Binding an aromatic and acidic surface on a flavin reductase like protein

A surface that mixes tryptophans, acidic side chains and strand backbone poses a problem of desolvation. Covering aromatic rings is favorable, but every polar group that loses its water needs a new partner. Our target, a flavin reductase like domain-containing protein from Actinophytocola, presents such a surface to an 86-residue minibinder.

Target sequence: MTHWPTGVAVVTTADRDGWWWGFTASAVSEVSARPPLVSVCVDRDAHCRSVFTAADAYAVHVLRAGQEELADRFTRDSANDFEGLPVSWGFEDVPLLDDVAVRLECRSVRSMPAGDHVILLGEVVRARTGPHEPLVYLEQGFRRLARPDTLPRAS

Starting binder: SLERKVIELNMKPSAEVYENVVASAIITIEQPEGAEPGEEVEVELKVELDVNGKEFEFEANEEMSKGQAMKEAKKFIEEVVAEEAQ

Co-folded model of the target and the binder:
């Protein structure tokens, strides 16, 4: 699937102890408009998987161009992923990240095993969009969308 | 004795409620190495908070559960931010 371009998202939640968890996902899928539903996938073997399948709420942060380091940070499956990041509390005390392309605060609807991943279905209760272009992932590398006035000239 | 890890988490209270407040916090948790999500462990808590340039600190006198530590940290931060926003 290396030729399959995706957005890049960081998904966050708080566990029952109030501890913050996050993971990087290659895509968010819009599932429904009424009610507003989205899906994200978490690796079945990730340490955070049980936290997200048990969570009542989570936030999906579609990253903007320039946030490659933030995307890499949340691939580590580490309890220290939030160190040094400005974070606020959102719906159901879910940790929120700022300065992203799109931020969706979700109520958990269900989770569904799907091979080596678990699909998390969430109802969007709050959405914010920023003025930034999205971060793109293609061919196992980060990309950004080309703008017409920034394309190289044919020579 | 147990090995301890210091986990420094930065928190920012929601600015949407307190438009004239700029706040940041560092929550330091010392916990046994290798603790898993949901595992009951005893931790030590310290909170360093800056609200509009003023510094505040909270340090728990005794170890507590991880859940209690986060609850106490959130309580301290929210109380100070609310007080300073008035």
């Amino acid at each position: 699937m290396t030729h399959w371009p995706t957005g890049v998202a960081v998904v966050t939640t708080a566990d029952r102890d109030g501890w913050w968890w996050g993971f990087t996902a290659s895509a968010v899928s819009e599932v429904s408009a009424r009610p507003p539903l989205v899906s994200v996938c978490v690796d079945r073997d990730a340490h955070c998987r049980s936290v997200f399948t048990a969570a009542d709420a989570y936030a999906v942060h579609v990253l903007r161009a320039g946030q490659e380091e933030l995307a890499d940070r949340f691939t580590r499956d580490s309890a220290n992923d939030f160190e040094g990041l400005p974070v606020s509390w959102g719906f159901e005390d879910v940790p929120l990240l700022d300065d992203v392309a799109v931020r969706l605060e979700c109520r958990s609807v269900r989770s569904m095993p799907a091979g080596d991943h678990v699909i998390l279905l969430g109802e969007v209760v709050r959405a914010r969009t920023g003025p930034h272009e999205p971060l793109v992932y293609l061919e196992q590398g980060f990309r950004r969308l080309a703008r017409p006035d920034t394309l190289p000239r044919a020579s | 004795s147990l090995e301890r890890k210091v986990i420094e988490l930065n928190m920012k209270p929601s600015a949407e409620v307190y438009e004239n407040v700029v706040a940041s916090a560092i929550i330091t948790i010392e916990q046994p190495e290798g603790a898993e999500p949901g595992e009951e462990v005893e931790v030590e808590l310290k909170v360093e908070l800056d609200v509009n340039g003023k510094e505040f600190e909270f340090e728990a006198n005794e170890e507590m559960s991880k859940g209690q530590a986060m609850k106490e940290a959130k309580k301290f931060i929210e109380e100070v931010v609310a007080e300073e926003a008035q």

All structures and outcomes here come from computational prediction, and none has been checked by experiment. Each mutant is compared with the parent, meaning the best design so far, and every swap is in the binder.

1. The swap p.Lys74Ile gives a predicted loss. In the parent, Lys74 on the binder's helix lies against target Trp89 and forms a salt bridge with target Asp93. Isoleucine keeps hydrocarbon but gives up reach and charge, and the mutant cannot be placed on the target with confidence. The missing salt bridge is a plausible cause, and Lys74 stays.

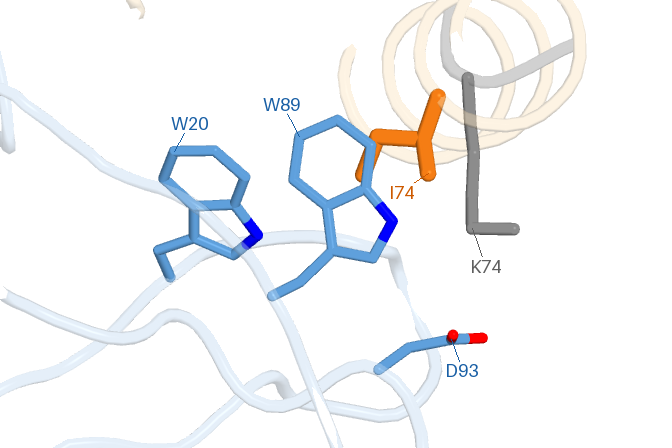
The swap p.Lys74Ile beside target Trp20, Trp89 and Asp93, with the old side chain gray, the new one orange and target residues blue. These views use one predicted model apiece and draw its polar contacts as dashes; a bond that most other predictions lack is treated as absent in the text.

2. With p.Pro37Arg, predicted binding is about the same. Binder Pro37, in a loop, rests on target Trp21. Arginine keeps that contact, hydrogen bonds to the backbone of target Asp77 and Ser78, and forms a salt bridge with Asp77. The cost of ordering and desolvating a long side chain may cancel these additions, and the swap is not kept.

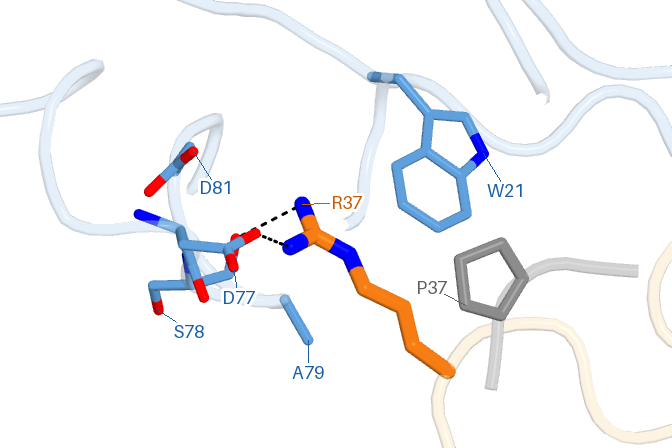
The swap p.Pro37Arg near target Trp21, Asp77 and Ser78, with the old binder laid onto the new pose.

3. The p.Lys66Val mutant is expected to bind much like the parent. At this helix position, either side chain touches target Trp19, suggesting that hydrocarbon matters more here than charge. Elsewhere, binder Gln68 gains a backbone hydrogen bond with target Asp17, while some packing against target Gly18, Trp19 and Gly84 disappears. The parent is retained.

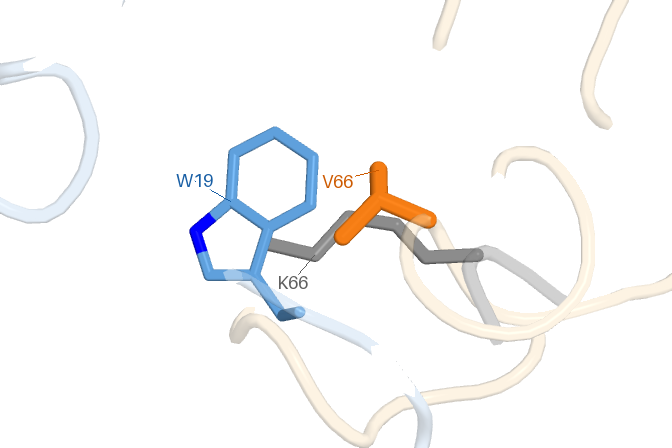
The swap p.Lys66Val beside target Trp19, with the old binder laid onto the new pose.

4. Together, p.Ile7His and p.Lys12Arg leave predicted binding essentially level. Both sit in the binder's first strand. Ile7 contacts target Trp19 and Asn80, whereas histidine only grazes Asn80. Arginine keeps the backbone hydrogen bond from position 12 to target Val87, but loses the one to Ser88 and the salt bridge to Asp98. New contacts with target Trp19 and Asp17 elsewhere may compensate. Neither swap is carried forward.

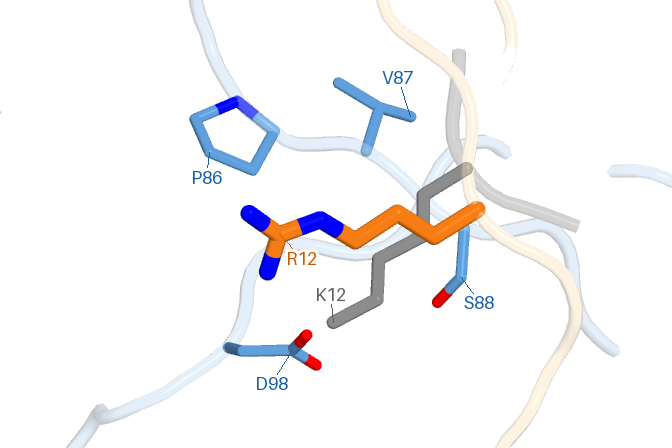
The swap p.Lys12Arg with target Pro86, Val87, Ser88 and Asp98.

5. A large predicted loss follows p.Ile7Lys. The parent's contacts with target Trp19 and Asn80 give way to a complex too uncertain to interpret. Since histidine is tolerated here in mutant 4, the trouble may be a full charge near an aromatic patch more than the removal of isoleucine. Ile7 stays.

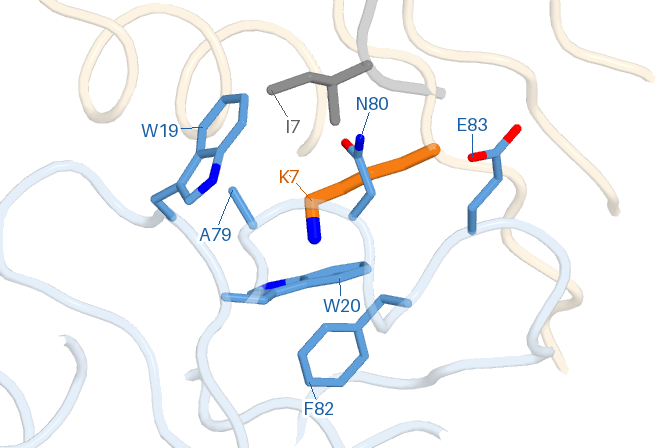
The swap p.Ile7Lys near target Trp19, Asn80 and Phe82, with the mutant laid onto the parent's pose.

6. The mutant carrying p.Met11Tyr and p.Gly67Arg is expected to be a weaker binder. Met11, in the binder's first strand, touches target Trp20 and Trp89, while Gly67 in its helix just brushes target Asp17. The mutant has no reliable placement and is set aside. A rigid ring may fit poorly against the tryptophans, or arginine may crowd the target loop, but the two effects cannot be separated.

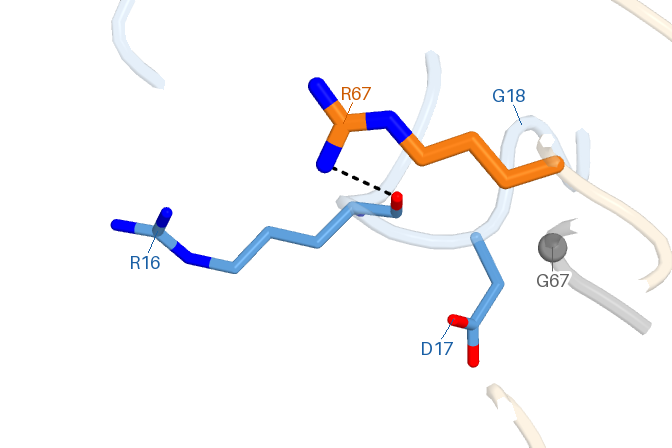
The swap p.Gly67Arg beside target Arg16, Asp17 and Gly18.

7. On its own, p.Met11Gly produces a predicted loss. Glycine removes the side chain that spans target Trp20 and Trp89, and no trustworthy complex emerges. Lost packing is a likely cause, although glycine may also loosen the strand. Met11 is retained.

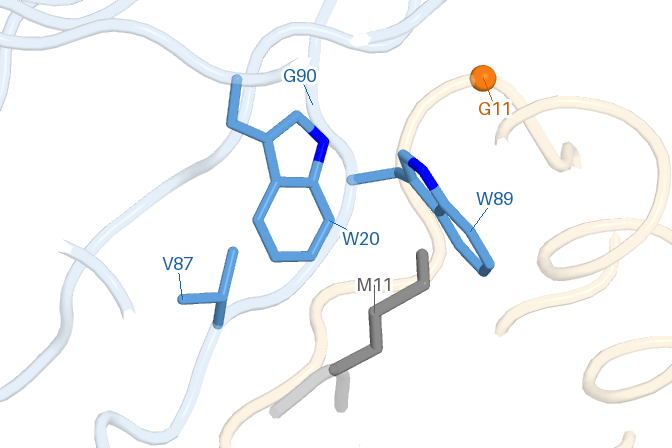
The swap p.Met11Gly near target Trp20, Val87 and Trp89, with the mutant laid onto the parent's pose.

8. Combining p.Glu8His and p.Lys12Tyr makes no clear difference to predicted binding. In the first strand, binder Glu8 sits close to the like charge of target Glu83. Histidine removes that pairing and makes backbone hydrogen bonds with Glu83 and Gly84. Tyrosine lies along target Pro86, Val87 and Ser88, keeps the backbone bond to Val87, and trades the Asp98 salt bridge for a hydrogen bond. These changes may offset one another, and the parent stands.

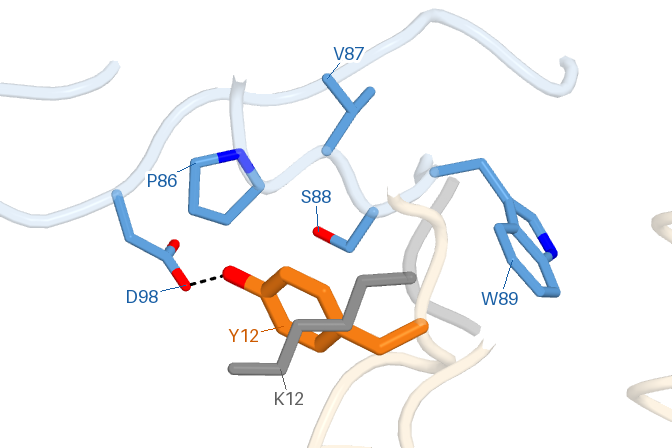
The swap p.Lys12Tyr with target Pro86, Val87, Ser88 and Asp98.

9. With p.Glu8Asn and p.Lys74Val, the design is expected to be a much weaker binder. Its position on the target is uncertain, and both swaps are dropped. Valine, like isoleucine in mutant 1, cannot form the salt bridge to target Asp93. That makes position 74 a suspect, though asparagine beside target Glu83 may contribute.

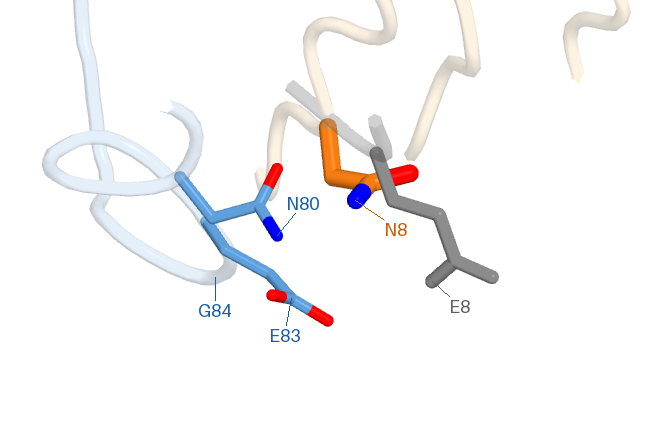
The swap p.Glu8Asn near target Asn80, Glu83 and Gly84.

10. The swap p.Ile77Lys brings a large predicted loss. Ile77 on the binder's helix presses against target Trp89, and with lysine no dependable arrangement is found. A charge probably suits this nonpolar contact poorly, and it could also disturb the binder's own fold. Ile77 stays.

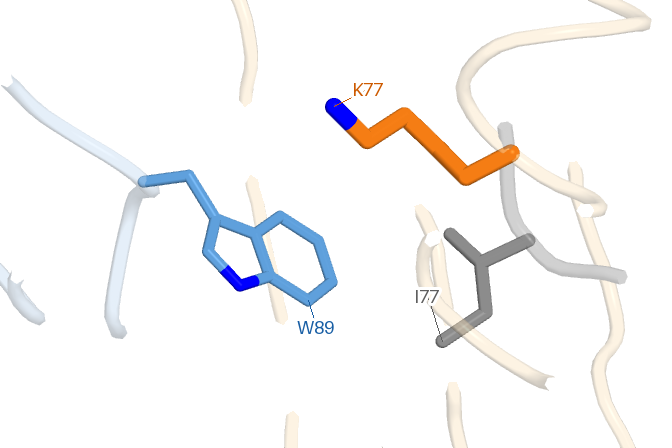
The swap p.Ile77Lys beside target Trp89.

11. The swap p.Asn10His brings a large predicted gain. Asn10, in the first strand, touches target Gly84 and Leu85. Histidine keeps the Gly84 contact and adds a backbone-to-backbone hydrogen bond with target Val87, while binder Ser65 gains a bond to target Asp17 and binder Pro37 reaches target Trp19. Because the Val87 bond uses main-chain atoms, histidine presumably helps indirectly, by settling the strand against the target. This mutant becomes the parent, even though binder Glu16 now approaches the like charge of target Glu105.

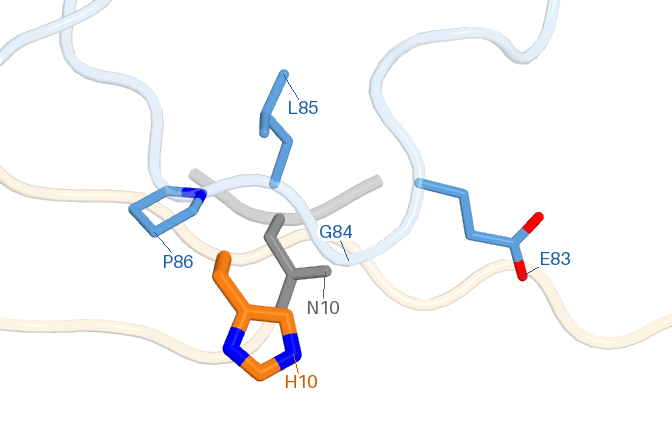
The swap p.Asn10His with target Glu83, Gly84, Leu85 and Pro86.

12. The mutant with p.Leu9Met and p.Glu33Ala is expected to be a stronger binder. In the parent's first strand, Leu9 touches target Trp19 and Phe82, and methionine reaches Trp20 as well, although binder Ile7 and Ile29 lose contact with Trp19. Loop position 33 has no persistent target contact before or after. A flexible side chain fitting the aromatic cluster is an attractive explanation, but neither swap is tested alone. Both pass into the new parent.

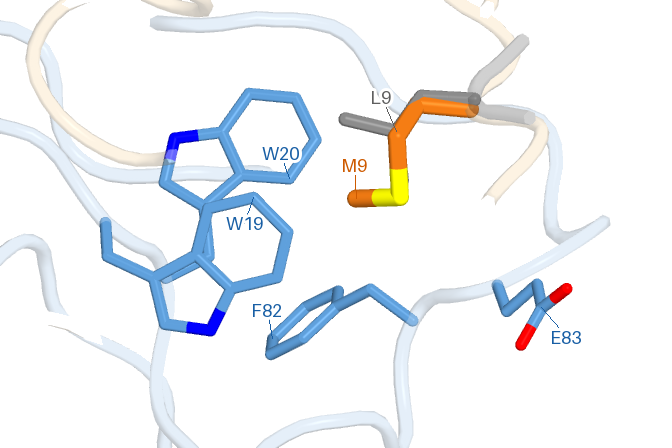
The swap p.Leu9Met among target Trp19, Trp20 and Phe82.

13. Pairing p.Lys66Ser with p.Glu78Lys causes a large predicted loss. On the parent's helix, Lys66 lies against target Trp19, and Glu78 both touches and hydrogen bonds to target Trp89, close to the like charge of Asp93. Charge reversal might look helpful, yet the mutant cannot be positioned reliably. Lysine cannot accept a hydrogen bond as glutamate does, and serine offers less hydrocarbon than the valine tolerated at 66, so either could be responsible. Neither is kept.

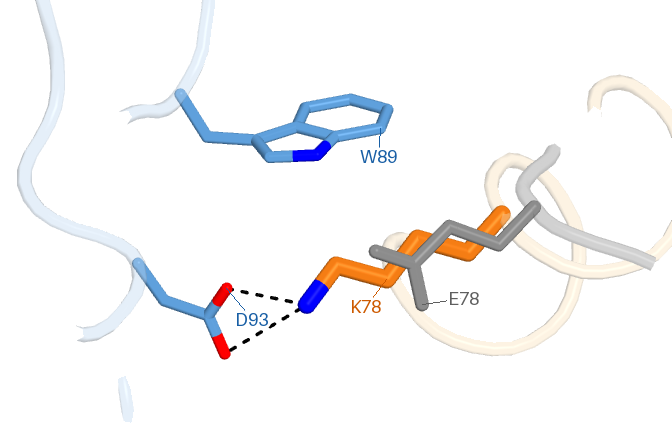
The swap p.Glu78Lys beside target Trp89 and Asp93.

14. A predicted gain follows p.Met70Asn. Met70, on the binder's helix, contacts target Trp19 and Trp20. Asparagine gives up Trp20, stays against Trp19 and hydrogen bonds to the backbone of target Gly18, while binder Ile29 regains its Trp19 contact. A short amide with a backbone partner appears to suit this spot better than a longer nonpolar chain. This mutant is the new parent.

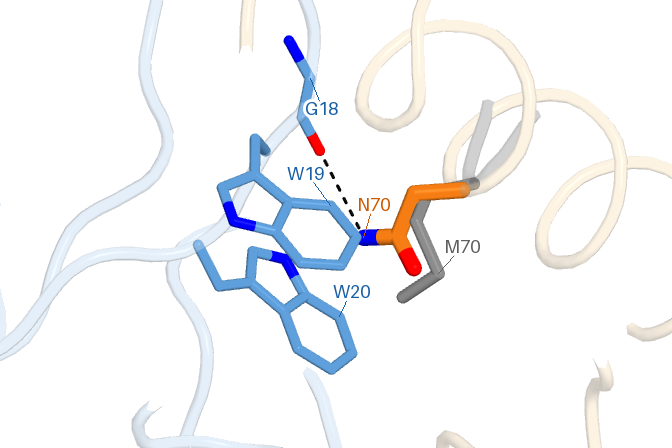
The swap p.Met70Asn with target Gly18, Trp19 and Trp20.

15. The p.Asn70Phe mutant is expected to be a far weaker binder. Phenylalanine cannot supply the side-chain hydrogen bond to target Gly18, and no convincing complex results. Methionine also lacks that bond yet is accommodated, so the ring's rigid bulk probably adds to the damage. Asn70 stays.

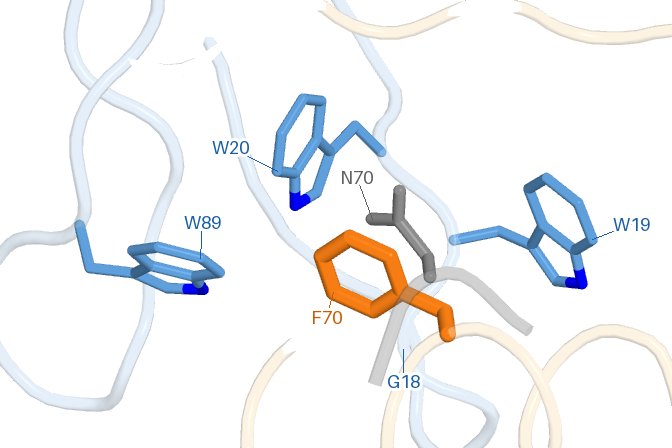
The swap p.Asn70Phe near target Gly18, Trp19, Trp20 and Trp89.

16. Together, p.Pro37Ile and p.Gly67Tyr give a large predicted loss. In this parent, loop residue Pro37 contacts target Trp19, Trp21 and Ala79, and helix residue Gly67 skims target Asp17, Gly18 and Trp19. The mutant's placement is unresolved, and it is discarded. Both mutants that enlarge Gly67 fare poorly, which suggests limited room, but each carries a second swap, and here losing proline could reshape the loop.

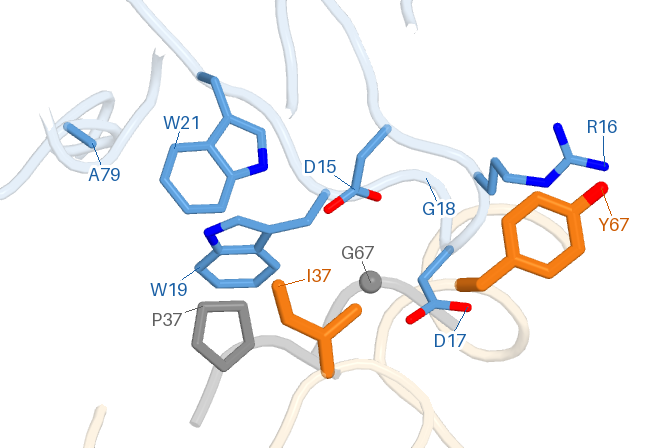
The swaps p.Pro37Ile and p.Gly67Tyr near target Asp17, Gly18, Trp19, Trp21 and Ala79.

The best design overall is mutant 14, which carries p.Leu9Met, p.Asn10His, p.Glu33Ala and p.Met70Asn. Its interface is modelled with confidence, and it is expected to be a much stronger binder than the starting design.

Final binder: SLERKVIEMHMKPSAEVYENVVASAIITIEQPAGAEPGEEVEVELKVELDVNGKEFEFEANEEMSKGQANKEAKKFIEEVVAEEAQ

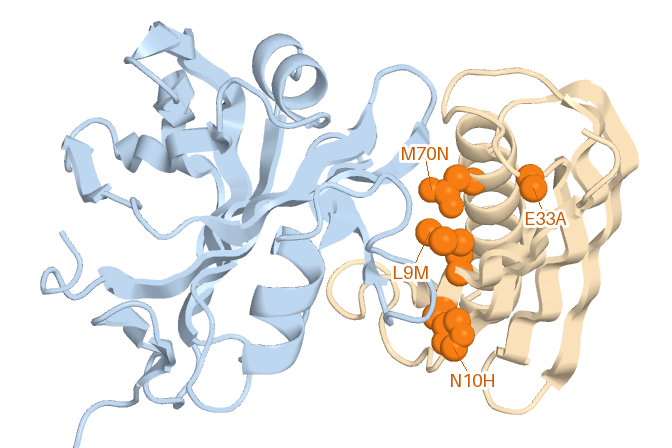
The final complex, with the target pale blue, the binder pale orange and side chains that differ from the start as orange spheres.

The predictions favor a binder whose first strand pairs with the target's backbone, through position 8 to target Gly84 and positions 10 and 12 to target Val87, with histidine preferred over asparagine at 10. They favor flexible nonpolar side chains at 9 and 11, here methionines, against target Trp19, Trp20, Phe82 and Trp89. On the helix, they favor hydrocarbon at 66 against target Trp19, a small hydrogen-bonding amide at 70, lysine at 74 for target Asp93, and a nonpolar residue at 77 against target Trp89. Binder Glu78 also bonds to that tryptophan, Pro37 covers target Trp19 and Trp21, and Glu16 pairs with target Arg126 and Arg128, though none of these is shown to be essential.

The predictions disfavor lysine at 7 or 77, glycine at 11, an aromatic ring at 70 and a branched nonpolar residue at 74. Bulk at 67 and charge reversal at 78 also call for caution, although that evidence comes only from paired swaps.